# Fitting a minibinder to deoxycytidine triphosphate deaminase

The binder covers a patch of strands and loops on deoxycytidine triphosphate deaminase, where aromatic and aliphatic side chains lie among charged ones beside an exposed strand edge.

Target sequence: MSYGLSSYGYDIRMSREFMIFENKGTTLMDPKAVDMQALVSFEGDAAIIPPNSFALAKTVEYFRIPRDVLTICVGKSTYARCGIIINVTPFEPEWEGTATLEISNTSPVPAKIYAEEGIAQVIFLSADGVCEVSYGDRKGKYQGQKDITLSRV

Starting minibinder, 72 residues: GNRIIAKFKDSVITVTILDENGNIIEKYKIPADPDADEDELEKLLKKQFPELDDFTIAYIEDPDTKTLIFIR

A model of the two together, with the target as the first chain:
Amino acid sequence: MSYGLSSYGYDIRMSREFMIFENKGTTLMDPKAVDMQALVSFEGDAAIIPPNSFALAKTVEYFRIPRDVLTICVGKSTYARCGIIINVTPFEPEWEGTATLEISNTSPVPAKIYAEEGIAQVIFLSADGVCEVSYGDRKGKYQGQKDITLSRV
Amino acid sequence: GNRIIAKFKDSVITVTILDENGNIIEKYKIPADPDADEDELEKLLKKQFPELDDFTIAYIEDPDTKTLIFIR
Repeated sequence: MSYGLSSYGYDIRMSREFMIFENKGTTLMDPKAVDMQALVSFEGDAAIIPPNSFALAKTVEYFRIPRDVLTICVGKSTYARCGIIINVTPFEPEWEGTATLEISNTSPVPAKIYAEEGIAQVIFLSADGVCEVSYGDRKGKYQGQKDITLSRV
Repeated sequence: GNRIIAKFKDSVITVTILDENGNIIEKYKIPADPDADEDELEKLLKKQFPELDDFTIAYIEDPDTKTLIFIR
């Protein structure tokens, strides 16, 4: 799948490093108490996500977002048409780092996600004026991240 | 407004100017030091295209390329 410069934004890639949720008896997903034993680390050319499960990954690309720019991230339609939802939280002003990819397989069969190929598109929008409090000013919990970052409260 | 994107790969900056619909209006190739970092690329580009002083820059880097997206 294509990556890099596009007509309206930049196509981003999944890296070769990912964590796959492999349920081993978890009965409840609690964002305040994630079962780290269920997230299994892999490295390779593709992630295979079990039915009704998910993966966490990181982008190949490192981003530096200026103060007066915000972003919108949209998963590629090729994956969406296969029941695979890709979420990338918007890059806030003055944030830098690799982005965490949250990849959900909503289908009843395993899903194959290709590493180092386009997975989502980032659209850059100018903001009128400087935000009152930037991500850097708040010492945002994901500032400067270069590895897959798990949920933080 | 037009979008301006500079991609650095293999010691060459490719500057692409796009219209509002994403069509390429102009394309330039500018040589640069293979070890140039973001600040050096920005300085070179602003010297060549002074109108870029009015733009904000989003920076994207991967192992093979450095990309500056100029946003107004």

Binder strand 4 pairs with that edge, with backbone hydrogen bonds from binder Y59 to target R64 and from binder E61 to target Y62. Structures and binding effects alike are computed, and none has been tested experimentally. Each mutant is made from, and compared with, the working design, meaning the best one so far.

## Strand 5 and the periphery

Problem: Binder I69, on strand 5, rests against target F124. What does I69Q do?

Solution: Predicted affinity is lower, so I69 stays. Glutamine still meets F124, and binder T16 gains contact with target L5. A polar amide is probably a poorer partner for the aromatic ring than a hydrocarbon side chain.

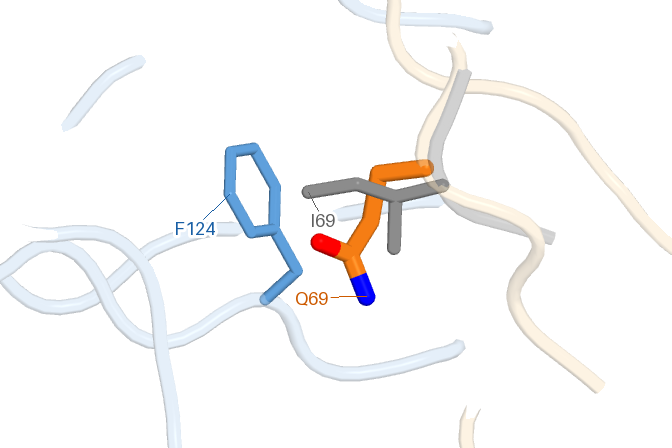
I69Q beside target F124, with the old side chain gray, the new one orange and the target residue blue. Here and below, any dashes link polar atoms that lie close in one sampled model; only those that persist from model to model count as bonds in the text.

Problem: Binder D54, in helix 2, has no consistent contact with the target. How does D54E fare?

Solution: Predicted affinity hardly moves, and D54 remains. Glutamate keeps the charge and likewise finds no partner. A backbone hydrogen bond from binder N21 to target Y8 disappears at no evident cost.

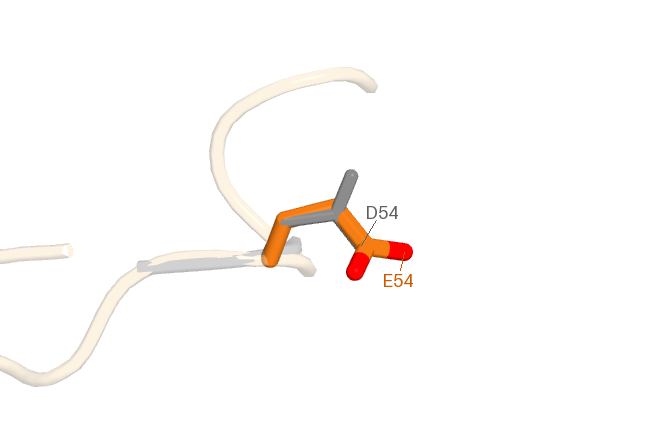
D54E, with no target residue near enough to show.

Problem: Binder G22, in a loop, only grazes target S7. What follows from G22T?

Solution: The predicted effect is about neutral, so G22 is retained. Threonine settles against S7 while binder N21 loses its bond to target Y8. These changes may cancel, or both may matter little.

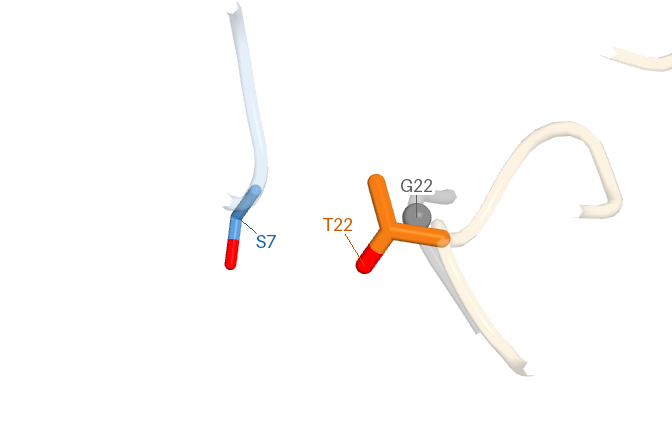
G22T next to target S7.

## The strand pairing and its surroundings

Problem: Binder E61, on strand 4, bonds backbone to backbone with target Y62. What happens when E61R reverses its charge?

Solution: The mutation is expected to enhance affinity and enters the working design. Arginine keeps the backbone bond and also lies against Y62, plausibly because its long chain and flat cationic tip suit an aromatic ring. Binder D39 replaces E38 in the salt bridge to target R64, and binder N21 loses its bond to target Y8.

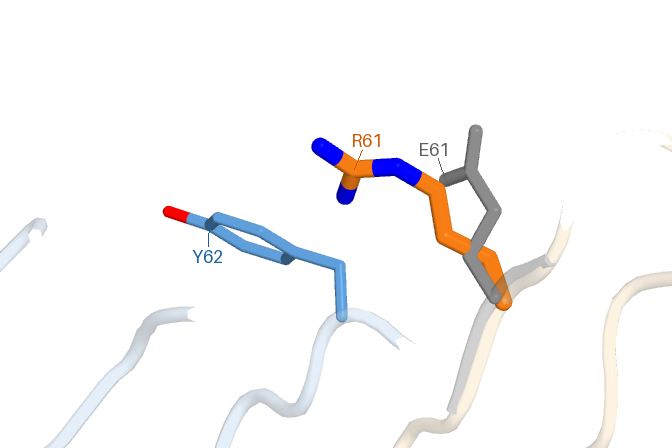
Binder mutation E61R beside target Y62.

Problem: Binder D62, on strand 4, forms a salt bridge with target R13 but sits near the like charge of target E61. How does D62T compare?

Solution: Predicted affinity is much the same, and D62 stays. Threonine contacts target V60 and E61. Removing the charge gives up both an attraction and a repulsion, which may roughly balance.

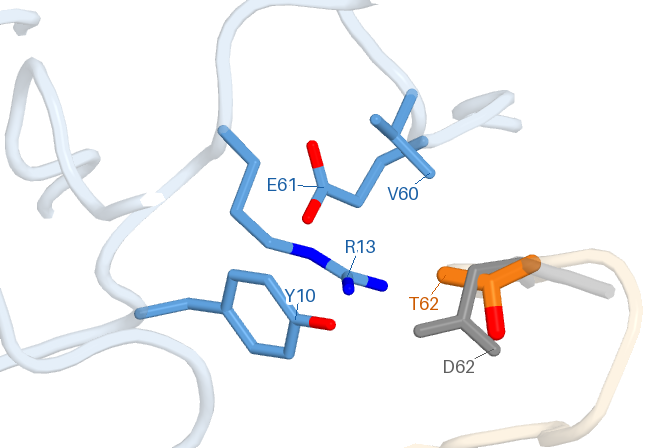
D62T among target Y10, R13, V60 and E61.

Problem: Binder I57, on strand 4, just brushes target P66. What is the effect of I57L?

Solution: This mutant is a poorer predicted binder and is set aside. Leucine only skims target R64 and P66. Binder R3 loses its hydrogen bond to target S7 and its contact with Y8, and binder I71 parts from target F124. The β-branched isoleucine may help hold the strand in shape.

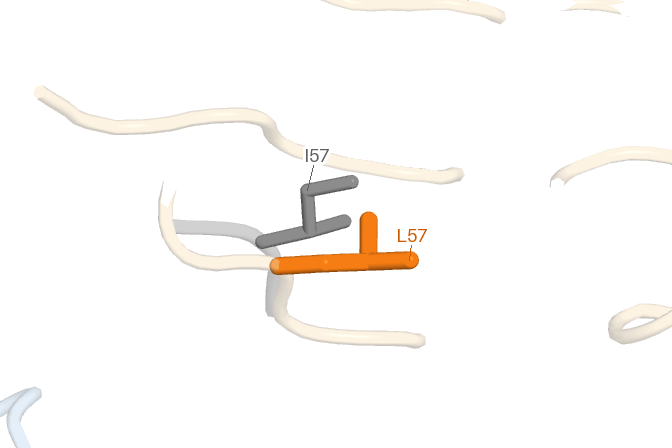
I57L, with no target residue within drawing range.

Problem: Binder I71, on strand 5, nestles against target V69, F124 and S126. What does I71L change?

Solution: Little changes in predicted affinity, so I71 remains. Leucine keeps only the contact with V69, suggesting that the others are dispensable at this position.

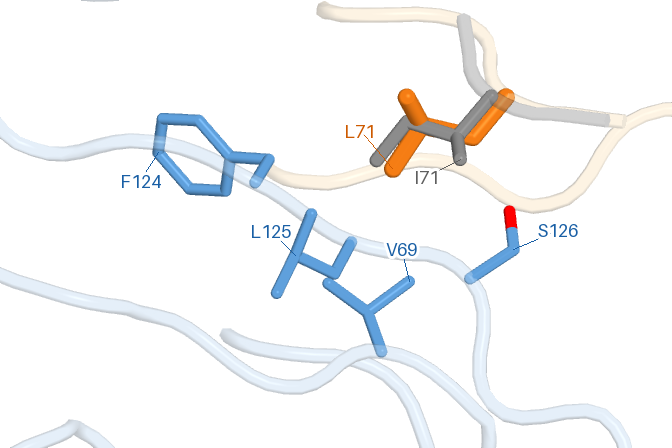
I71L with target V69, F124, L125 and S126.

Problem: Binder P63, in the loop after strand 4, makes glancing contact with target V60. How does P63L fare?

Solution: The predicted effect is negative, and proline stays. Leucine makes no lasting target contact. Proline restricts the backbone, so replacing it may loosen the loop.

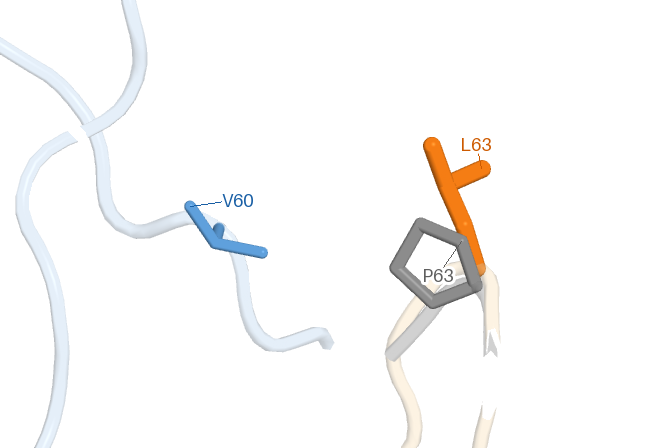
P63L near target V60.

## Strand 1 and the loop after strand 4

Problem: Binder I5, on strand 1, leans on target L5. What comes of I5T?

Solution: Predicted affinity is higher, and T5 is carried forward. Threonine still touches target L5, which now also meets binder T67 and I69. A smaller side chain that remains β-branched may preserve the strand while letting the target leucine settle closer.

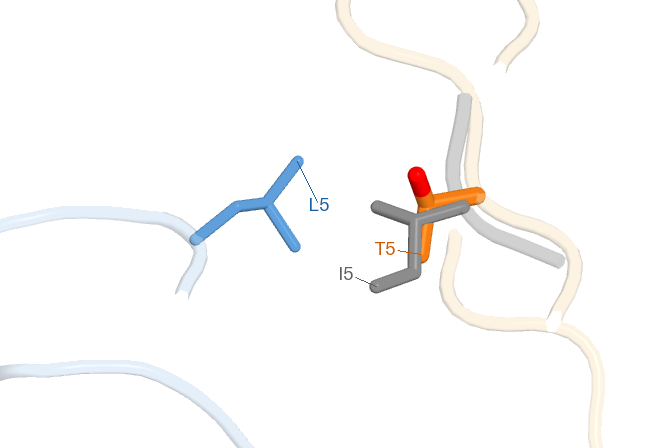
I5T against target L5.

Problem: With T5 in place, binder P63 still only grazes target V60. What does P63L do in this setting?

Solution: It is again expected to reduce affinity and is dropped. Leucine does rest on V60 this time, while binder R3 loses a hydrogen bond to the backbone of target S6. The added contact apparently cannot make up for proline's rigidity.

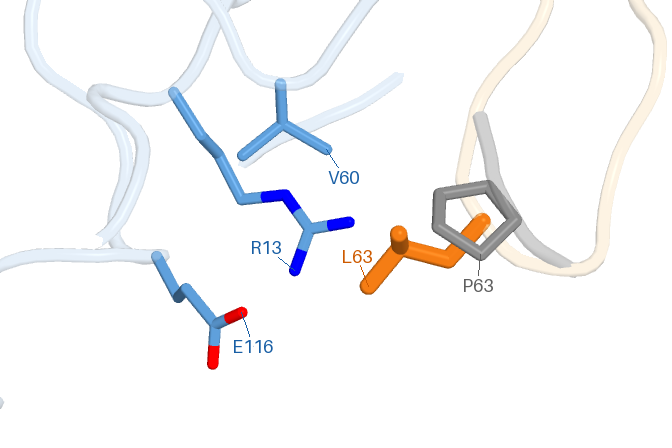
P63L with target R13, V60 and E116.

## Along strand 4

Problem: Binder T56 lies against target P66 and D68 and hydrogen bonds to D68. How does T56S compare?

Solution: The mutant is a better predicted binder and becomes the working design. Serine keeps the hydrogen bond but gives up the packing. The contacts alone do not explain the gain, though threonine's methyl group may crowd this target loop.

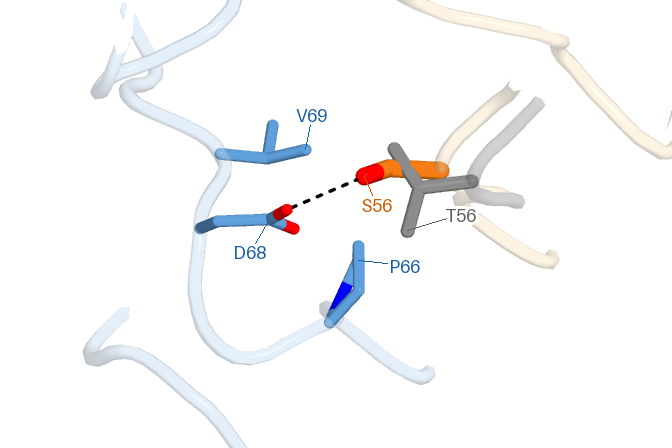
T56S beside target P66, D68 and V69.

Problem: Binder I57 now lightly brushes target R64 and P66. What does I57E bring?

Solution: Predicted affinity is lower, so I57 stays. Glutamate also only brushes them and forms no salt bridge. Target R64 switches from binder D39 to E38, and binder R3 gains a hydrogen bond to the backbone of target Y8. As with leucine, the loss of a strand-favoring residue may be responsible.

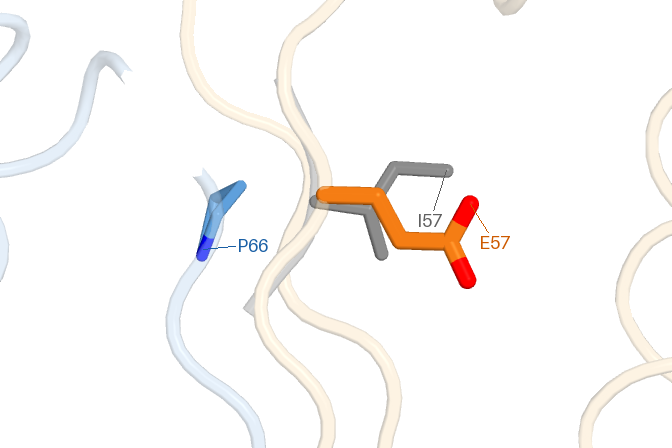
I57E near target P66.

Problem: Binder A58 sets its methyl group against target F124. What is predicted for A58G?

Solution: The mutation is expected to reduce affinity greatly, and A58 is kept. Glycine loses F124 and scarcely reaches target R64 and P66. It probably leaves a hole in the hydrophobic contact and makes the paired strand more flexible.

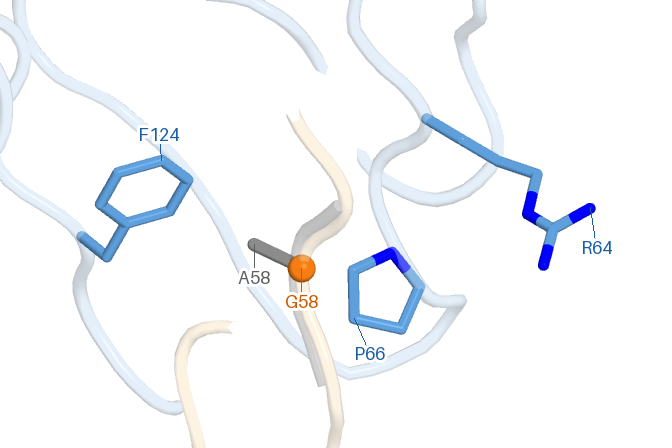
A58G with target R64, P66 and F124.

Problem: Binder D62 still bridges to target R13, close to target E61. What does D62T do with T5 and S56 present?

Solution: Once more the predicted effect is roughly neutral, and aspartate remains. Threonine again trades the charge interactions for contact with target V60 and E61, so the salt bridge appears replaceable.

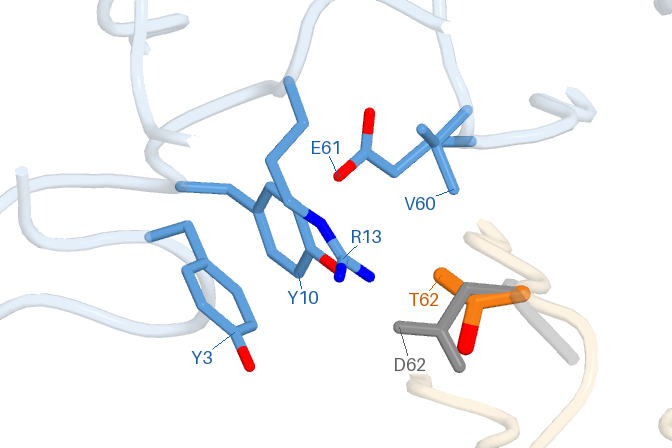
D62T with target Y3, Y10, R13, V60 and E61.

Problem: At the same site, where binder D62 faces target R13 and E61, what does D62W do?

Solution: This is a far poorer predicted binder, and it is discarded. Tryptophan touches target Y10, R13, V60 and E61, but binder T67 loses contact with Y10. Since threonine is tolerated without the salt bridge, bulk is the likelier cause.

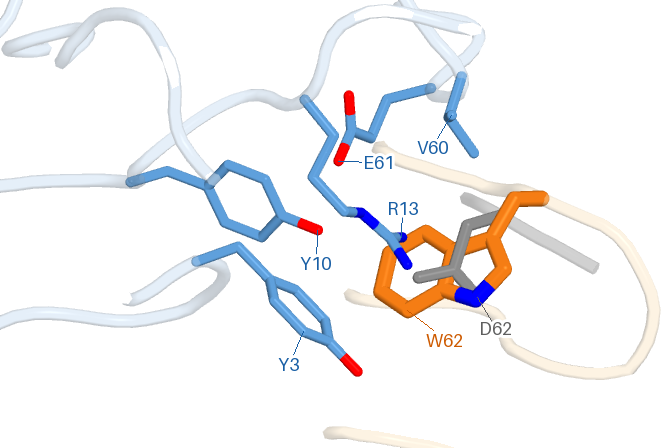
D62W among target Y3, Y10, R13, V60 and E61.

## Loops and outer positions

Problem: Binder D64, in the loop after strand 4, has no persistent target partner. How does D64E fare?

Solution: Predicted affinity is essentially unchanged, and D64 stays. Glutamate does not engage the target either, and probably presents the same charge to solvent.

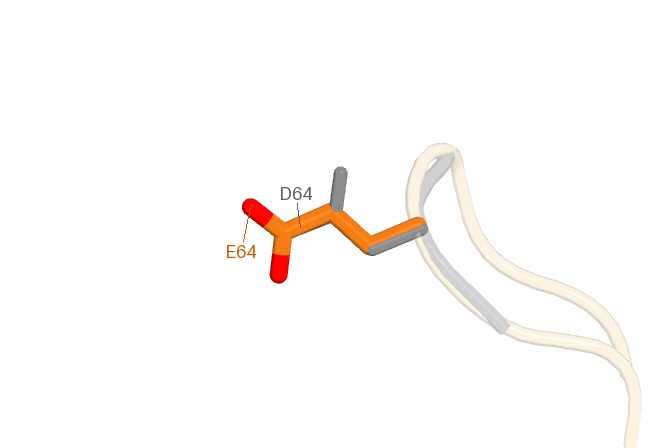
D64E, with no target residue close enough to appear.

Problem: Binder P63 lies just within reach of target V60. What follows from P63F?

Solution: The predicted effect is negative, so proline is retained. Phenylalanine rests on V60, and binder D62 gains contact with target E61. As with leucine, losing proline's hold on the loop seems to matter more than extra contact.

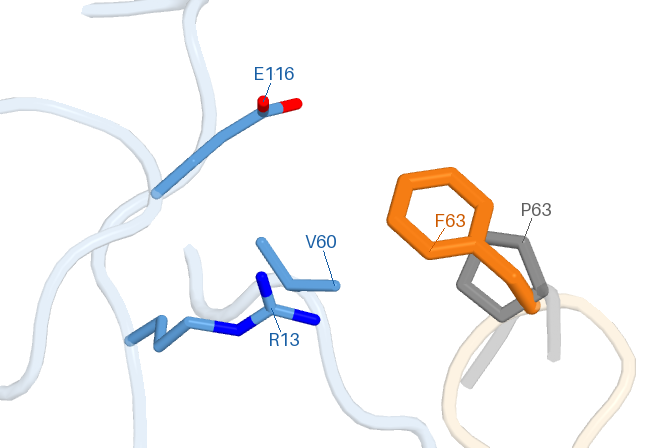
P63F with target R13, V60 and E116.

Problem: Binder L18, on strand 2, skims target S7. What does L18K do?

Solution: The mutant is a comparable predicted binder and is not adopted. Lysine has no regular target contact, which suggests that this position contributes little to the interface.

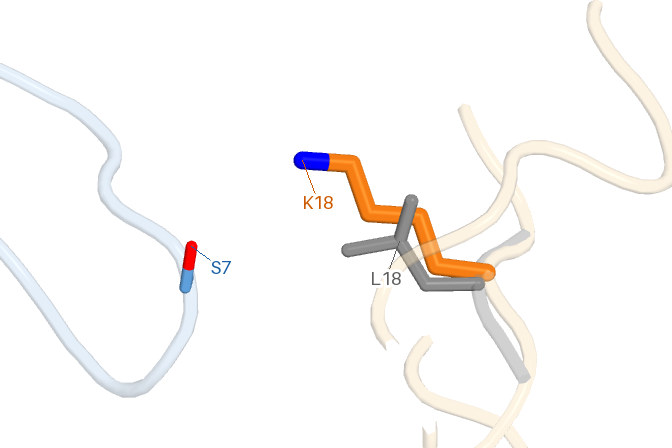
L18K near target S7.

Problem: Binder R72, at the C-terminus, only grazes target S126 in the working design. How does R72L compare?

Solution: Predicted affinity stays about level, and R72 remains. Leucine hydrogen bonds to S126 through its backbone, as arginine does in the starting design, so the side chain seems to matter little.

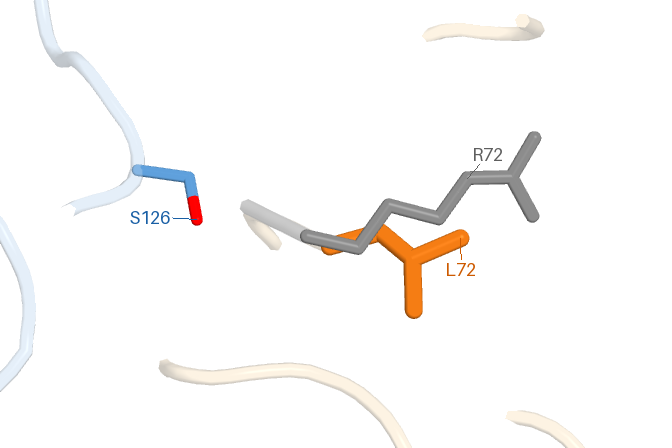
R72L beside target S126.

## The whole interface

The best design overall carries E61R, I5T and T56S. It is a far better predicted binder than the starting design, and its interface is modeled with confidence.

Final sequence: GNRITAKFKDSVITVTILDENGNIIEKYKIPADPDADEDELEKLLKKQFPELDDFSIAYIRDPDTKTLIFIR

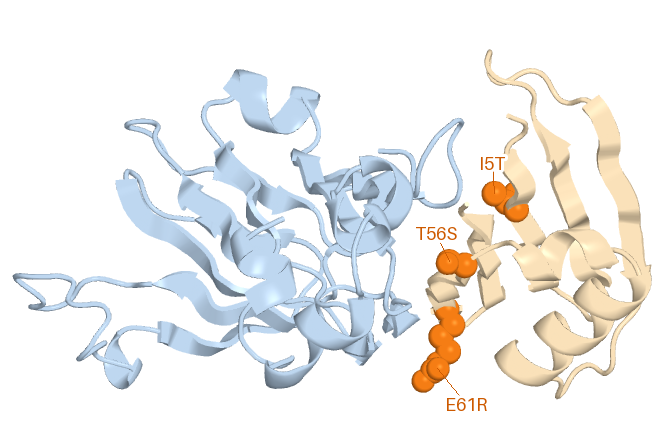
The final complex, with the target pale blue, the binder pale orange and the side chains that differ from the start as orange spheres.

The predictions favor a binder strand paired with the target's edge, through the backbones of binder Y59 and R61, beside hydrophobic cover for target F124. Binder A58 and I69 supply that cover better than glycine and glutamine, respectively. Binder I60 contacts target Y10, E61, F63 and F124 and looks central, although no mutant tests it. Binder position 71 accepts isoleucine or leucine against target V69.

Around this core, the models prefer arginine at binder position 61 against target Y62, threonine at position 5 beside target L5, and serine at position 56 to hydrogen bond with target D68. Binder position 62 suits a compact side chain, either aspartate or threonine. Binder I57 and P63 are favored despite their slight contact, probably because they shape the backbone.

The predictions argue most strongly against glycine at binder position 58 and the bulk of tryptophan at 62. They also disfavor a polar amide at 69, leucine or glutamate at 57, and large hydrophobic replacements for the proline at 63.